Side chains at the interface of a nanobody and an AMP-binding protein

The binder covers a largely helical surface where arginines sit among a histidine, asparagines and a glutamate. This surface belongs to an AMP-binding protein from Streptomyces, and the sequence shown may be just one domain of it. All structures and binding effects described here come from prediction, not from measurement.

The target sequence is: MNHGDPRTLTFLFEECARRLPGHAALEFEGELLSYGELNRSASRLDHFLRNSGGVRPDDRVAILVRRPPDVVIAMLATLKAGGAYVPLDPDNPPGVTQRIVEDVAPKGVAVEHRAIVNTLMWRNS

The starting nanobody is: EVQLVESGGGVVQPGGSLRLSCVASRITDSDYWMAWYRQTPGNQRDWLATITDDGKPNYADSVKGRFTVSRDNAKNTVYLQMNSLRPEDTALYYCRDIDNFYWGQGTLVTVSS

Predicted structure:
């Protein structure tokens, strides 16, 4: 796999966001998110993951997030940071989730923050 | 397409202060995050500070307490106030729009006695 290839998923997504920022990229329960909105949120989370979360290329990032748009944002942000995402089922019992996190040994876990709309929290693993 | 122009660089003595500006053009609202980086020859760019769309700052440990980032949304401008400058702060300083891939051209800061 060639990092920096202009045909990588993140490059293609970013090209769409640049060319078609107002076009719908995601629908969720009657709400539309544009390419621009999605790219903005993912870029901000990518920035946080690398500069505050310490994510390096090829690190694993677990995603424990319920809302599908937030899952997509966390996945895109992880890919932008050069990492590999591991989606976790928020409906698993806490003990099951804890065991998976221990086995995967991710750099950290992205979770939703209830008190701050559109903000994801970072927890070191 | 966002265009970023840094300014305010110059030569200053150790212990001095300098304020950098980053003017963002073609932005239609204030819903952007801006970050400051610096680079010395042969090294990668180091992140220094970030300011959110609603004005919340965050700093690298190396500059915390000496540098302050702020924004003036009416002018689409982000500032970096640099106090207590040291010779190791000598670098090319860049702003970056976090939401996009563009960098400014940079403004040179030289701290020398």
């Amino acid at each position: 796999m060639n990092h920096g290839d202009p045909r990588t998923l993140t490059f293609l997504f970013e090209e769409c966001a640049r060319r078609l920022p107002g076009h719908a990229a995601l629908e969720f329960e009657g709400e539309l998110l544009s390419y621009g909105e999605l790219n903005r949120s993912a870029s901000r989370l990518d920035h946080f993951l690398r500069n505050s979360g310490g994510v390096r290329p090829d690190d694993r990032v677990a995603i424990l997030v319920r809302r599908p748009p937030d899952v997509v944002i966390a996945m895109l942000a992880t890919l932008k940071a050069g990492g590999a995402y591991v989606p976790l089922d928020p409906d698993n019992p806490p003990g099951v989730t804890q065991r998976i996190v221990e086995d995967v040994a991710p750099k950290g876990v992205a979770v939703e923050h209830r008190a701050i709309v559109n903000t994801l929290m970072w927890r070191n693993s | 397409e966002v265009q970023l122009v840094e300014s305010g660089g110059g030569v200053v003595q150790p212990g001095g202060s300098l304020r950098l500006s980053c003017v963002a053009s073609r932005i239609t609202d204030s819903d952007y995050w801006m970050a400051w980086y610096r680079q010395t020859p042969g090294n990668q760019r180091d992140w220094l500070a970030t300011i959110t769309d609603d004005g919340k700052p965050n700093y690298a440990d190396s500059v915390k307490g000496r540098f302050t980032v702020s924004r003036d949304n009416a002018k689409n401008t982000v500032y970096l106030q640099m106090n207590s400058l040291r010779p190791e702060d000598t670098a090319l300083y860049y702003c970056r729009d976090i939401d996009n891939f563009y960098w400014g051209q940079g403004t040179l800061v030289t701290v020398s006695s």

Numbering runs sequentially along each chain, without an antibody scheme. At the start, binder D31, W33, I98 and D99 gather around target R44, while binder W47, T50 and I98 meet target H47. Each trial mutates the binder and is compared with the parent sequence, the best design up to that point.

Trial 1 changes D to N at position 31 in CDR1 and T to F at position 50 in CDR2. D31 makes a salt bridge and a backbone hydrogen bond with target R44, and T50 hydrogen-bonds to and rests against target H47. Predicted binding goes down. The variant has no reliable pose, so its contacts are unknown. Lost charge or the bulky ring could be responsible.

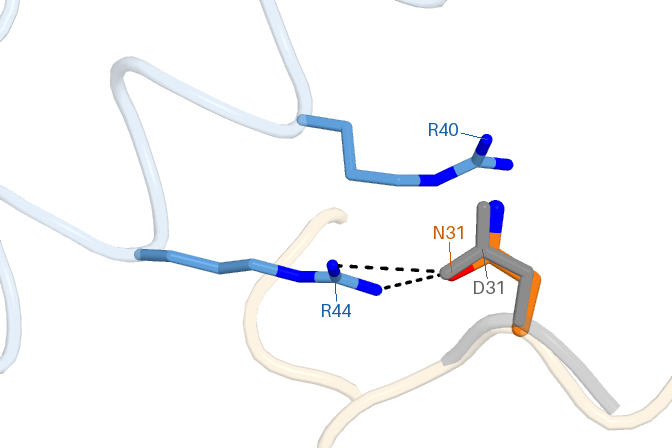
D to N at position 31 near target R40 and R44, with the old side chain gray, the new one orange and target residues blue. Each close-up shows one of several predicted models, with close polar atoms joined by dashes; the discussion ignores those that don't recur across predictions.

Trial 2 changes T to N at position 50 and I to A at position 98 in CDR3. Both original residues touch target H47, and I98 also lies against target R44. The change hurts predicted binding. No dependable pose emerges. Alanine probably leaves a gap where isoleucine covers the helix, though the asparagine may contribute.

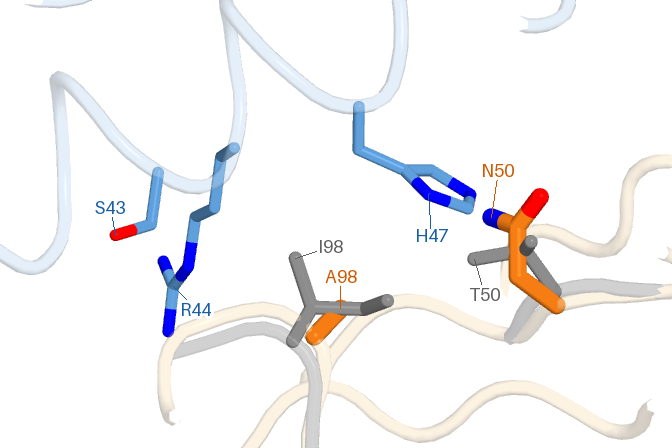
I to A at position 98 and T to N at position 50, laid onto the parent's pose near target S43, R44 and H47.

Trial 3 changes K to T at position 56, which has no lasting target contact, and I to K at position 98, which lies against target R44 and H47. The pair pushes predicted binding downward. Placement is again uncertain. Lysine is the likelier culprit, since it would bring positive charge beside an arginine.

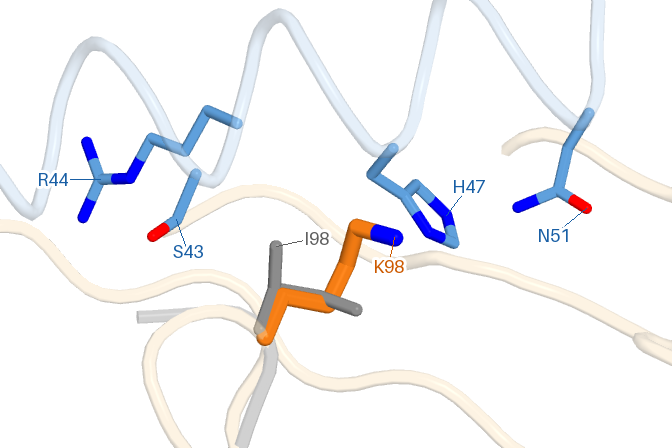
I to K at position 98, laid onto the parent's pose near target S43, R44, H47 and N51.

Trial 4 changes R to F at position 96 and F to T at position 101, both in CDR3. R96 sits near the like charge of target R50, and F101 rests on target E14. The predicted advantage goes to the variant by a wide margin, and it becomes the parent sequence. F96 has no persistent target contact. T101 still touches E14 and adds backbone and side-chain hydrogen bonds to target R18, while binder I98 gains contact with target S43. Less repulsion and better polar pairing both plausibly help, but their shares cannot be separated.

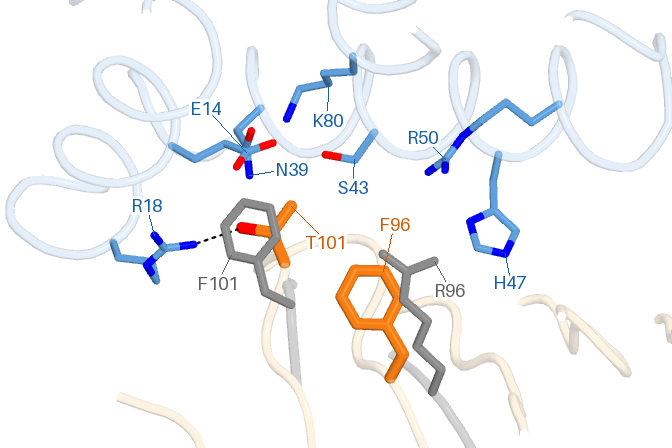
F to T at position 101 and R to F at position 96, with target residues including E14, R18 and R50.

Trial 5 changes I to L at position 98 and D to A at position 99. I98 covers target S43, R44 and H47. D99 forms a salt bridge with target R44, leans on target R40 and makes a backbone hydrogen bond to target N39. Predicted binding falls sharply, with no trustworthy pose. Alanine cannot form the salt bridge, which probably matters between neighboring arginines.

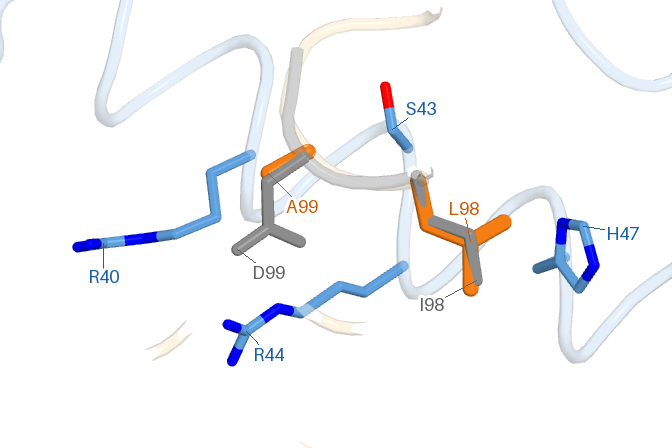
D to A at position 99 and I to L at position 98, laid onto the parent's pose near target R40, S43, R44 and H47.

Trial 6 changes Y to H at position 32 and Y to R at position 102. These tyrosines only graze target R44 and R18, respectively. The change is about neutral for predicted binding, so the parent sequence stays. H32 remains peripheral, R102 lies against R18 despite their like charges, and binder D31 loses its salt bridge to R44. These edge positions appear tolerant.

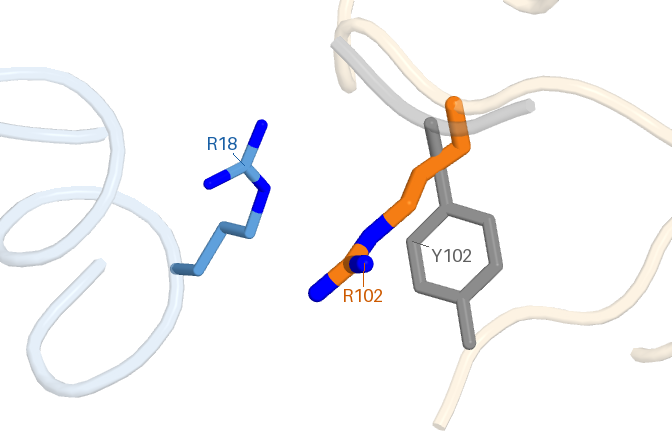
Y to R at position 102 beside target R18.

Trial 7 changes N to F at position 58, which hydrogen-bonds to target S52, and D to L at position 99, the partner of target N39, R40 and R44. Together they drive predicted binding far downward. The complex cannot be modelled with confidence. Leucine approximates aspartate's shape without its charge, and phenylalanine cannot replace asparagine's side-chain hydrogen bonding, so either loss may count.

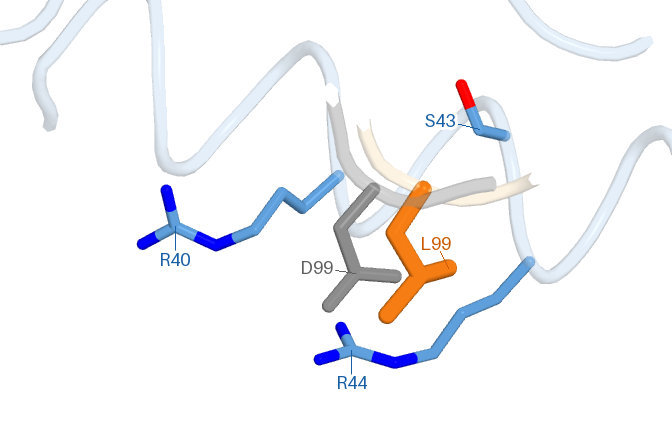
D to L at position 99 near target R40, S43 and R44.

Trial 8 changes T to Q at position 50 and I to Q at position 98, both neighbors of target H47. In the predicted comparison, the parent sequence wins by a wide margin. The variant finds no convincing pose. Flexible polar side chains may cover the histidine less well than compact, branched ones.

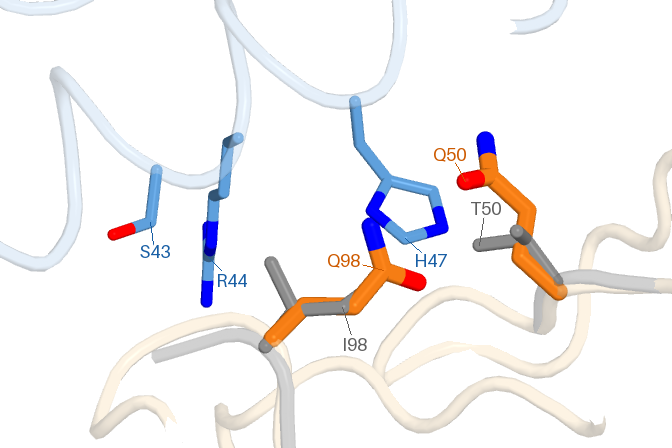
I to Q at position 98 and T to Q at position 50, laid onto the parent's pose near target S43, R44 and H47.

Trial 9 changes N to H at position 58 and I to L at position 98. N58 bonds to target S52, and I98 spans target S43, R44 and H47. Predicted binding goes down. H58 trades the S52 bond for contact with H47. L98 keeps H47 and makes a backbone hydrogen bond to S43, but no longer packs against S43 or R44. Even an isomer seems to fit differently here, although position 58 may share the cost.

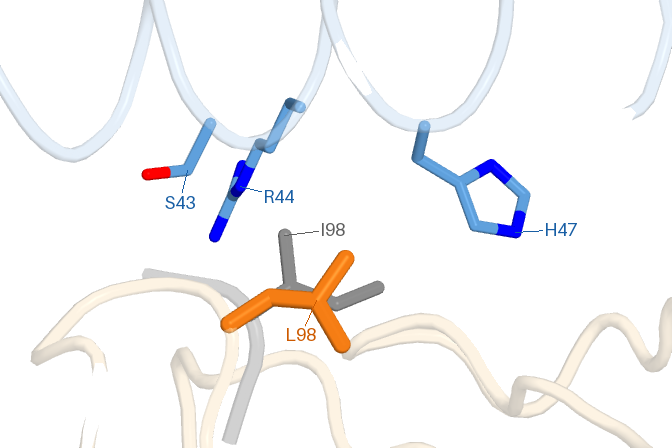
I to L at position 98 beside target S43, R44 and H47.

Trial 10 changes T to L at position 50 and I to K at position 98, again replacing residues that touch target H47. The change badly hurts predicted binding and leaves the pose unresolved. Lysine at 98 has now accompanied losses with different partner mutations, which points to a poor match with the positive surface and leaves leucine's role unclear.

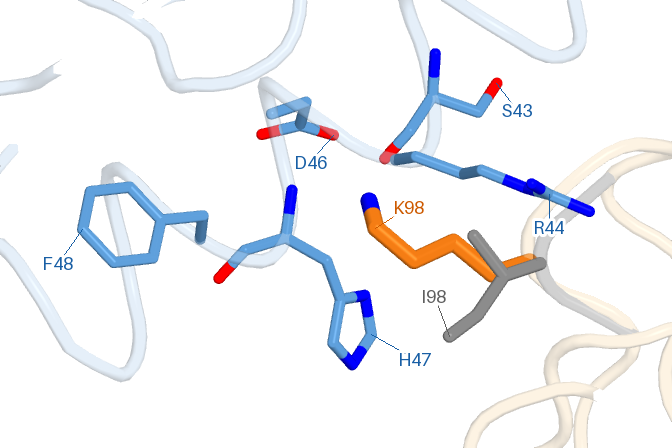
I to K at position 98, laid onto the parent's pose near target S43, R44, D46, H47 and F48.

Trial 11 changes D to W at position 99 and T to E at position 101. D99 pairs with target R44, and T101 touches target E14 and bonds to target R18. These mutations push predicted binding steeply downward. No reliable pose results. Tryptophan replaces a small charged group with a large ring, while glutamate might be repelled by E14.

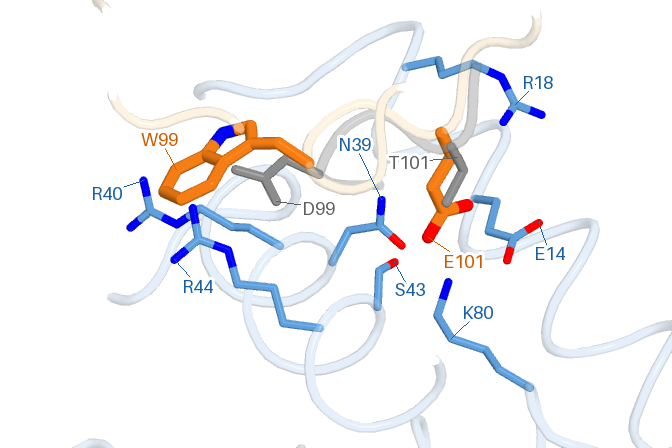
D to W at position 99 and T to E at position 101, laid onto the parent's pose near target E14, R18, R40 and R44.

Trial 12 changes D to E at position 31 and Y to D at position 32. In the parent, D31 forms salt bridges with target R40 and R44 and a backbone hydrogen bond to R44, which Y32 only brushes. The predicted advantage lies with the variant, which becomes the parent sequence. Both new residues make just glancing contact with R44, so the contacts do not explain the gain. Extra negative charge near the arginines is one possibility.

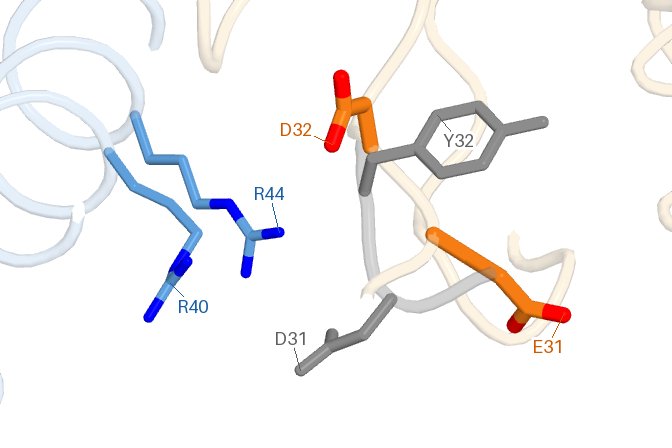
D to E at position 31 and Y to D at position 32 near target R40 and R44.

Trial 13 changes P to G at position 57, which makes no regular target contact, and T back to F at position 101, which meets target E14 and R18. Predicted binding drops a long way. G57 stays clear of the target, and F101 lies against target S43 instead of its former partners. Binder Y37 gains a hydrogen bond to target H47, but binder D99 and N100 lose their backbone bonds to target N39 and R18. The ring probably displaces CDR3, though glycine could also loosen CDR2.

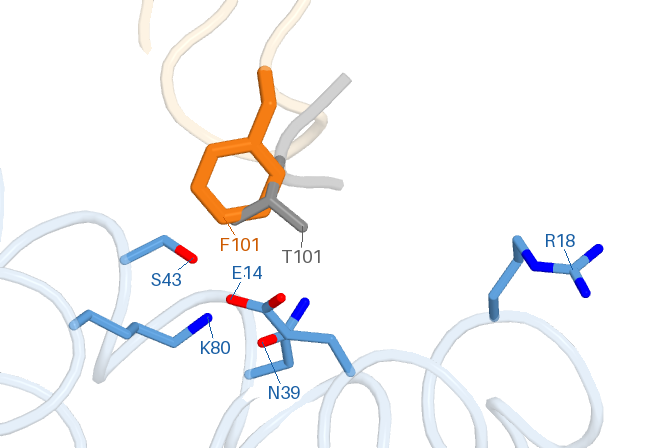
T to F at position 101 near target E14, R18, N39, S43 and K80.

Trial 14 changes I to M at position 98 and D to A at position 99, which both engage target R44. The change is very harmful to predicted binding, and the binder cannot be confidently placed. Methionine keeps hydrophobic character, but that evidently does not make up for losing isoleucine's shape and aspartate's charge together.

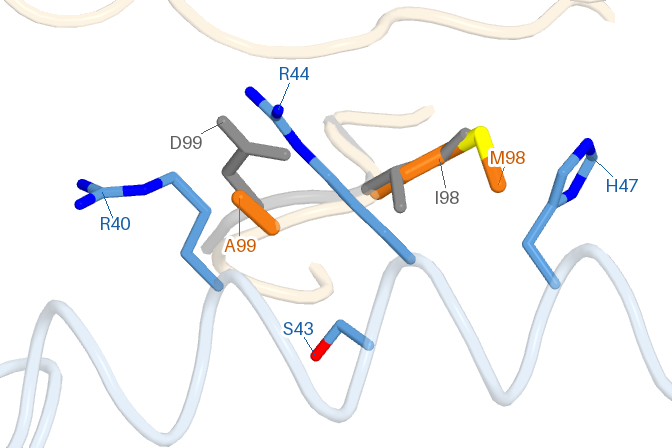
I to M at position 98 and D to A at position 99, laid onto the parent's pose near target R40, S43, R44 and H47.

Trial 15 changes D to E at position 99, the salt-bridge partner of target R44, and T to P at position 101, which bonds to target R18. The pair sends predicted binding far downward, without a dependable pose. Keeping the charge is not enough in this combination. Glutamate may reach too far, or proline may distort the loop while removing threonine's hydroxyl.

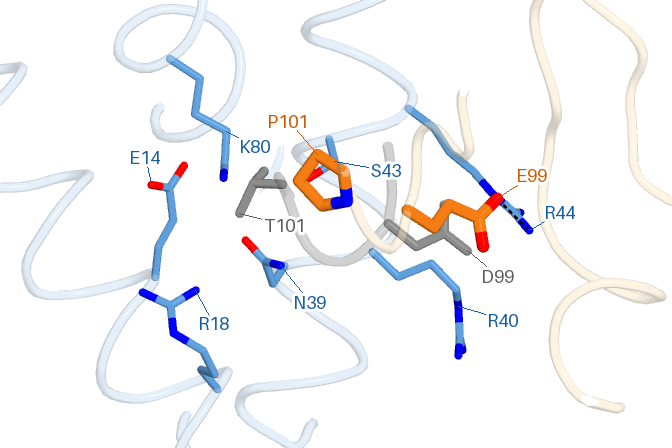
D to E at position 99 and T to P at position 101, with target residues including E14, R18, R40 and R44.

Trial 16 changes I to F at position 98, which covers target S43, R44 and H47, and T to F at position 101, which meets target E14 and R18. The prediction strongly favors the parent sequence. The variant's placement is unsettled. The rings may crowd CDR3 against the target, consistent with the earlier loss involving F101.

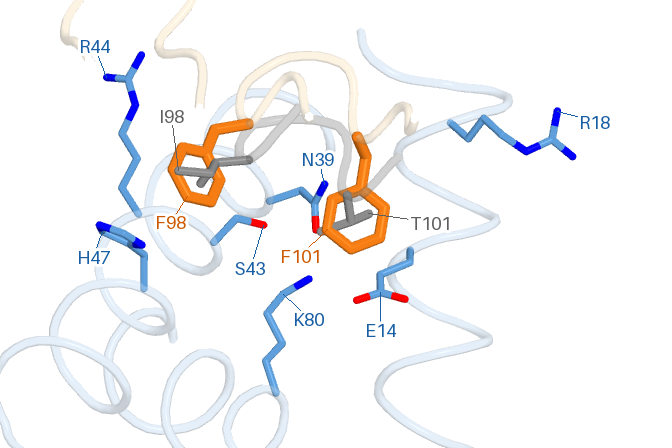
T to F at position 101 and I to F at position 98, with target residues including E14, R18, S43, R44 and H47.

Trial 17 changes T to I at position 50 and N to K at position 100. T50 touches and hydrogen-bonds to target H47, and N100 makes a backbone hydrogen bond to target R18. Predicted binding goes up, and the variant becomes the parent sequence. I50 rests on H47 without a hydrogen bond, while K100 only skims target R18 and N39. Binder E31 gains a backbone bond to target R44, and binder T101 exchanges its side-chain bond to R18 for one to target S43. Isoleucine keeps threonine's branching next to the backbone and may cover H47 better, but neither mutation is tested alone.

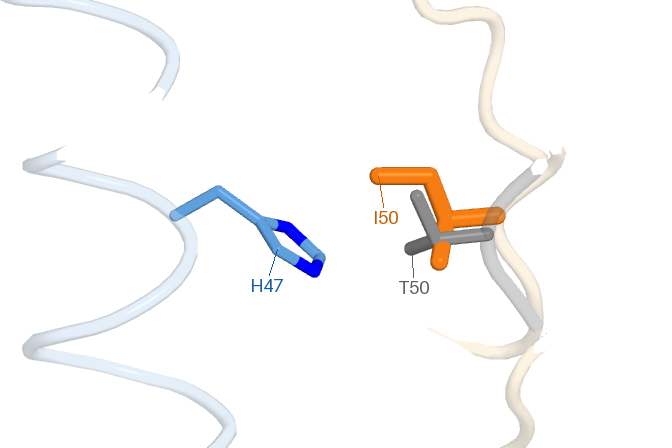
T to I at position 50 beside target H47.

Trial 18 changes I to V at position 98 and D to R at position 99. I98 covers target S43, R44 and H47 and now has a backbone bond to S43, while D99 pairs with R44. The change severely hurts predicted binding. No credible pose is found. Charge reversal beside target R40 and R44 is the likely main cause, and valine may also underfill its site.

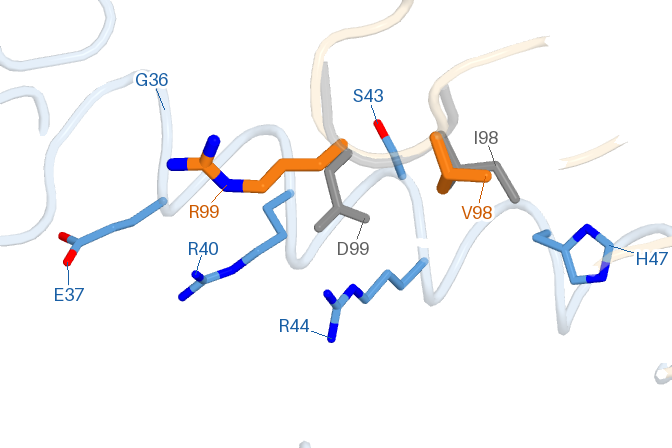
D to R at position 99 and I to V at position 98, laid onto the parent's pose with target residues including R40, S43, R44 and H47.

Trial 19 changes E to V at position 31, whose backbone bonds to target R44, and Y to L at position 102, which now rests on target R18. The pair moves predicted binding essentially nowhere, and the parent sequence stays. V31 and L102 only brush those arginines, suggesting that neither the charge at 31 nor the ring at 102 is essential.

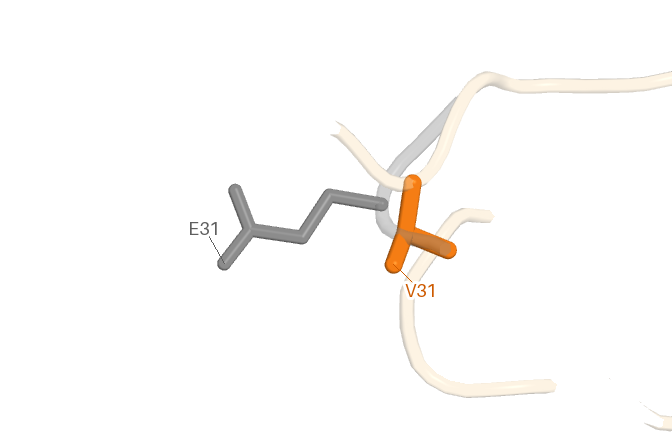
E to V at position 31, with no target residue close enough to be drawn.

The best design is the variant from trial 17, carrying E31, D32, I50, F96, K100 and T101. It has a confidently modelled interface and is predicted to bind far better than the starting nanobody.

Its sequence is: EVQLVESGGGVVQPGGSLRLSCVASRITDSEDWMAWYRQTPGNQRDWLAIITDDGKPNYADSVKGRFTVSRDNAKNTVYLQMNSLRPEDTALYYCFDIDKTYWGQGTLVTVSS

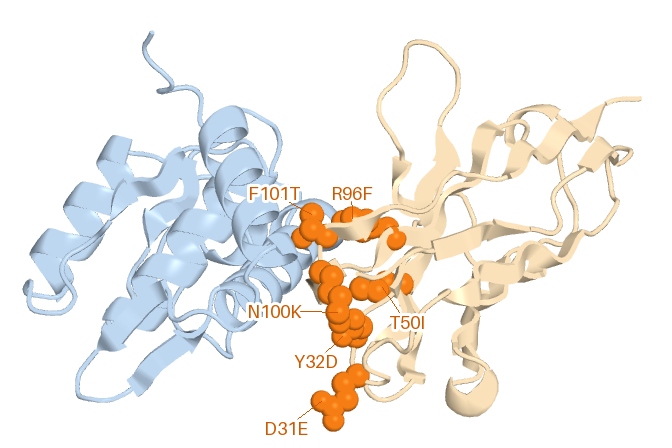
The whole final complex, with the target pale blue, the binder pale orange and side chains that differ from the start as orange spheres.

For this target, the predictions favor an interface centered on CDR3. Binder position 98 suits isoleucine, covering target S43, R44 and H47, and position 99 suits aspartate, leaning on target R40 and pairing with R44. Every variant replacing either fares worse, although each carries a second mutation. Position 101 favors small, polar threonine, which in the final model touches target E14 and hydrogen-bonds to target R18, N39 and S43. Position 50 favors a compact, branched side chain against target H47, with isoleucine in the best design. Binder W33 lies on target R44 and binder W47 on target H47 and N51, though neither tryptophan is tested. Positions 31, 32 and 102 appear more forgiving.

The predictions argue against positive charge at binder positions 98 and 99, and probably at 96, and against bulky rings at 98, 99 and 101. Charge seems to matter by location, since lysine at 100 and arginine at 102 are tolerated where they only meet the edge of this arginine-rich surface.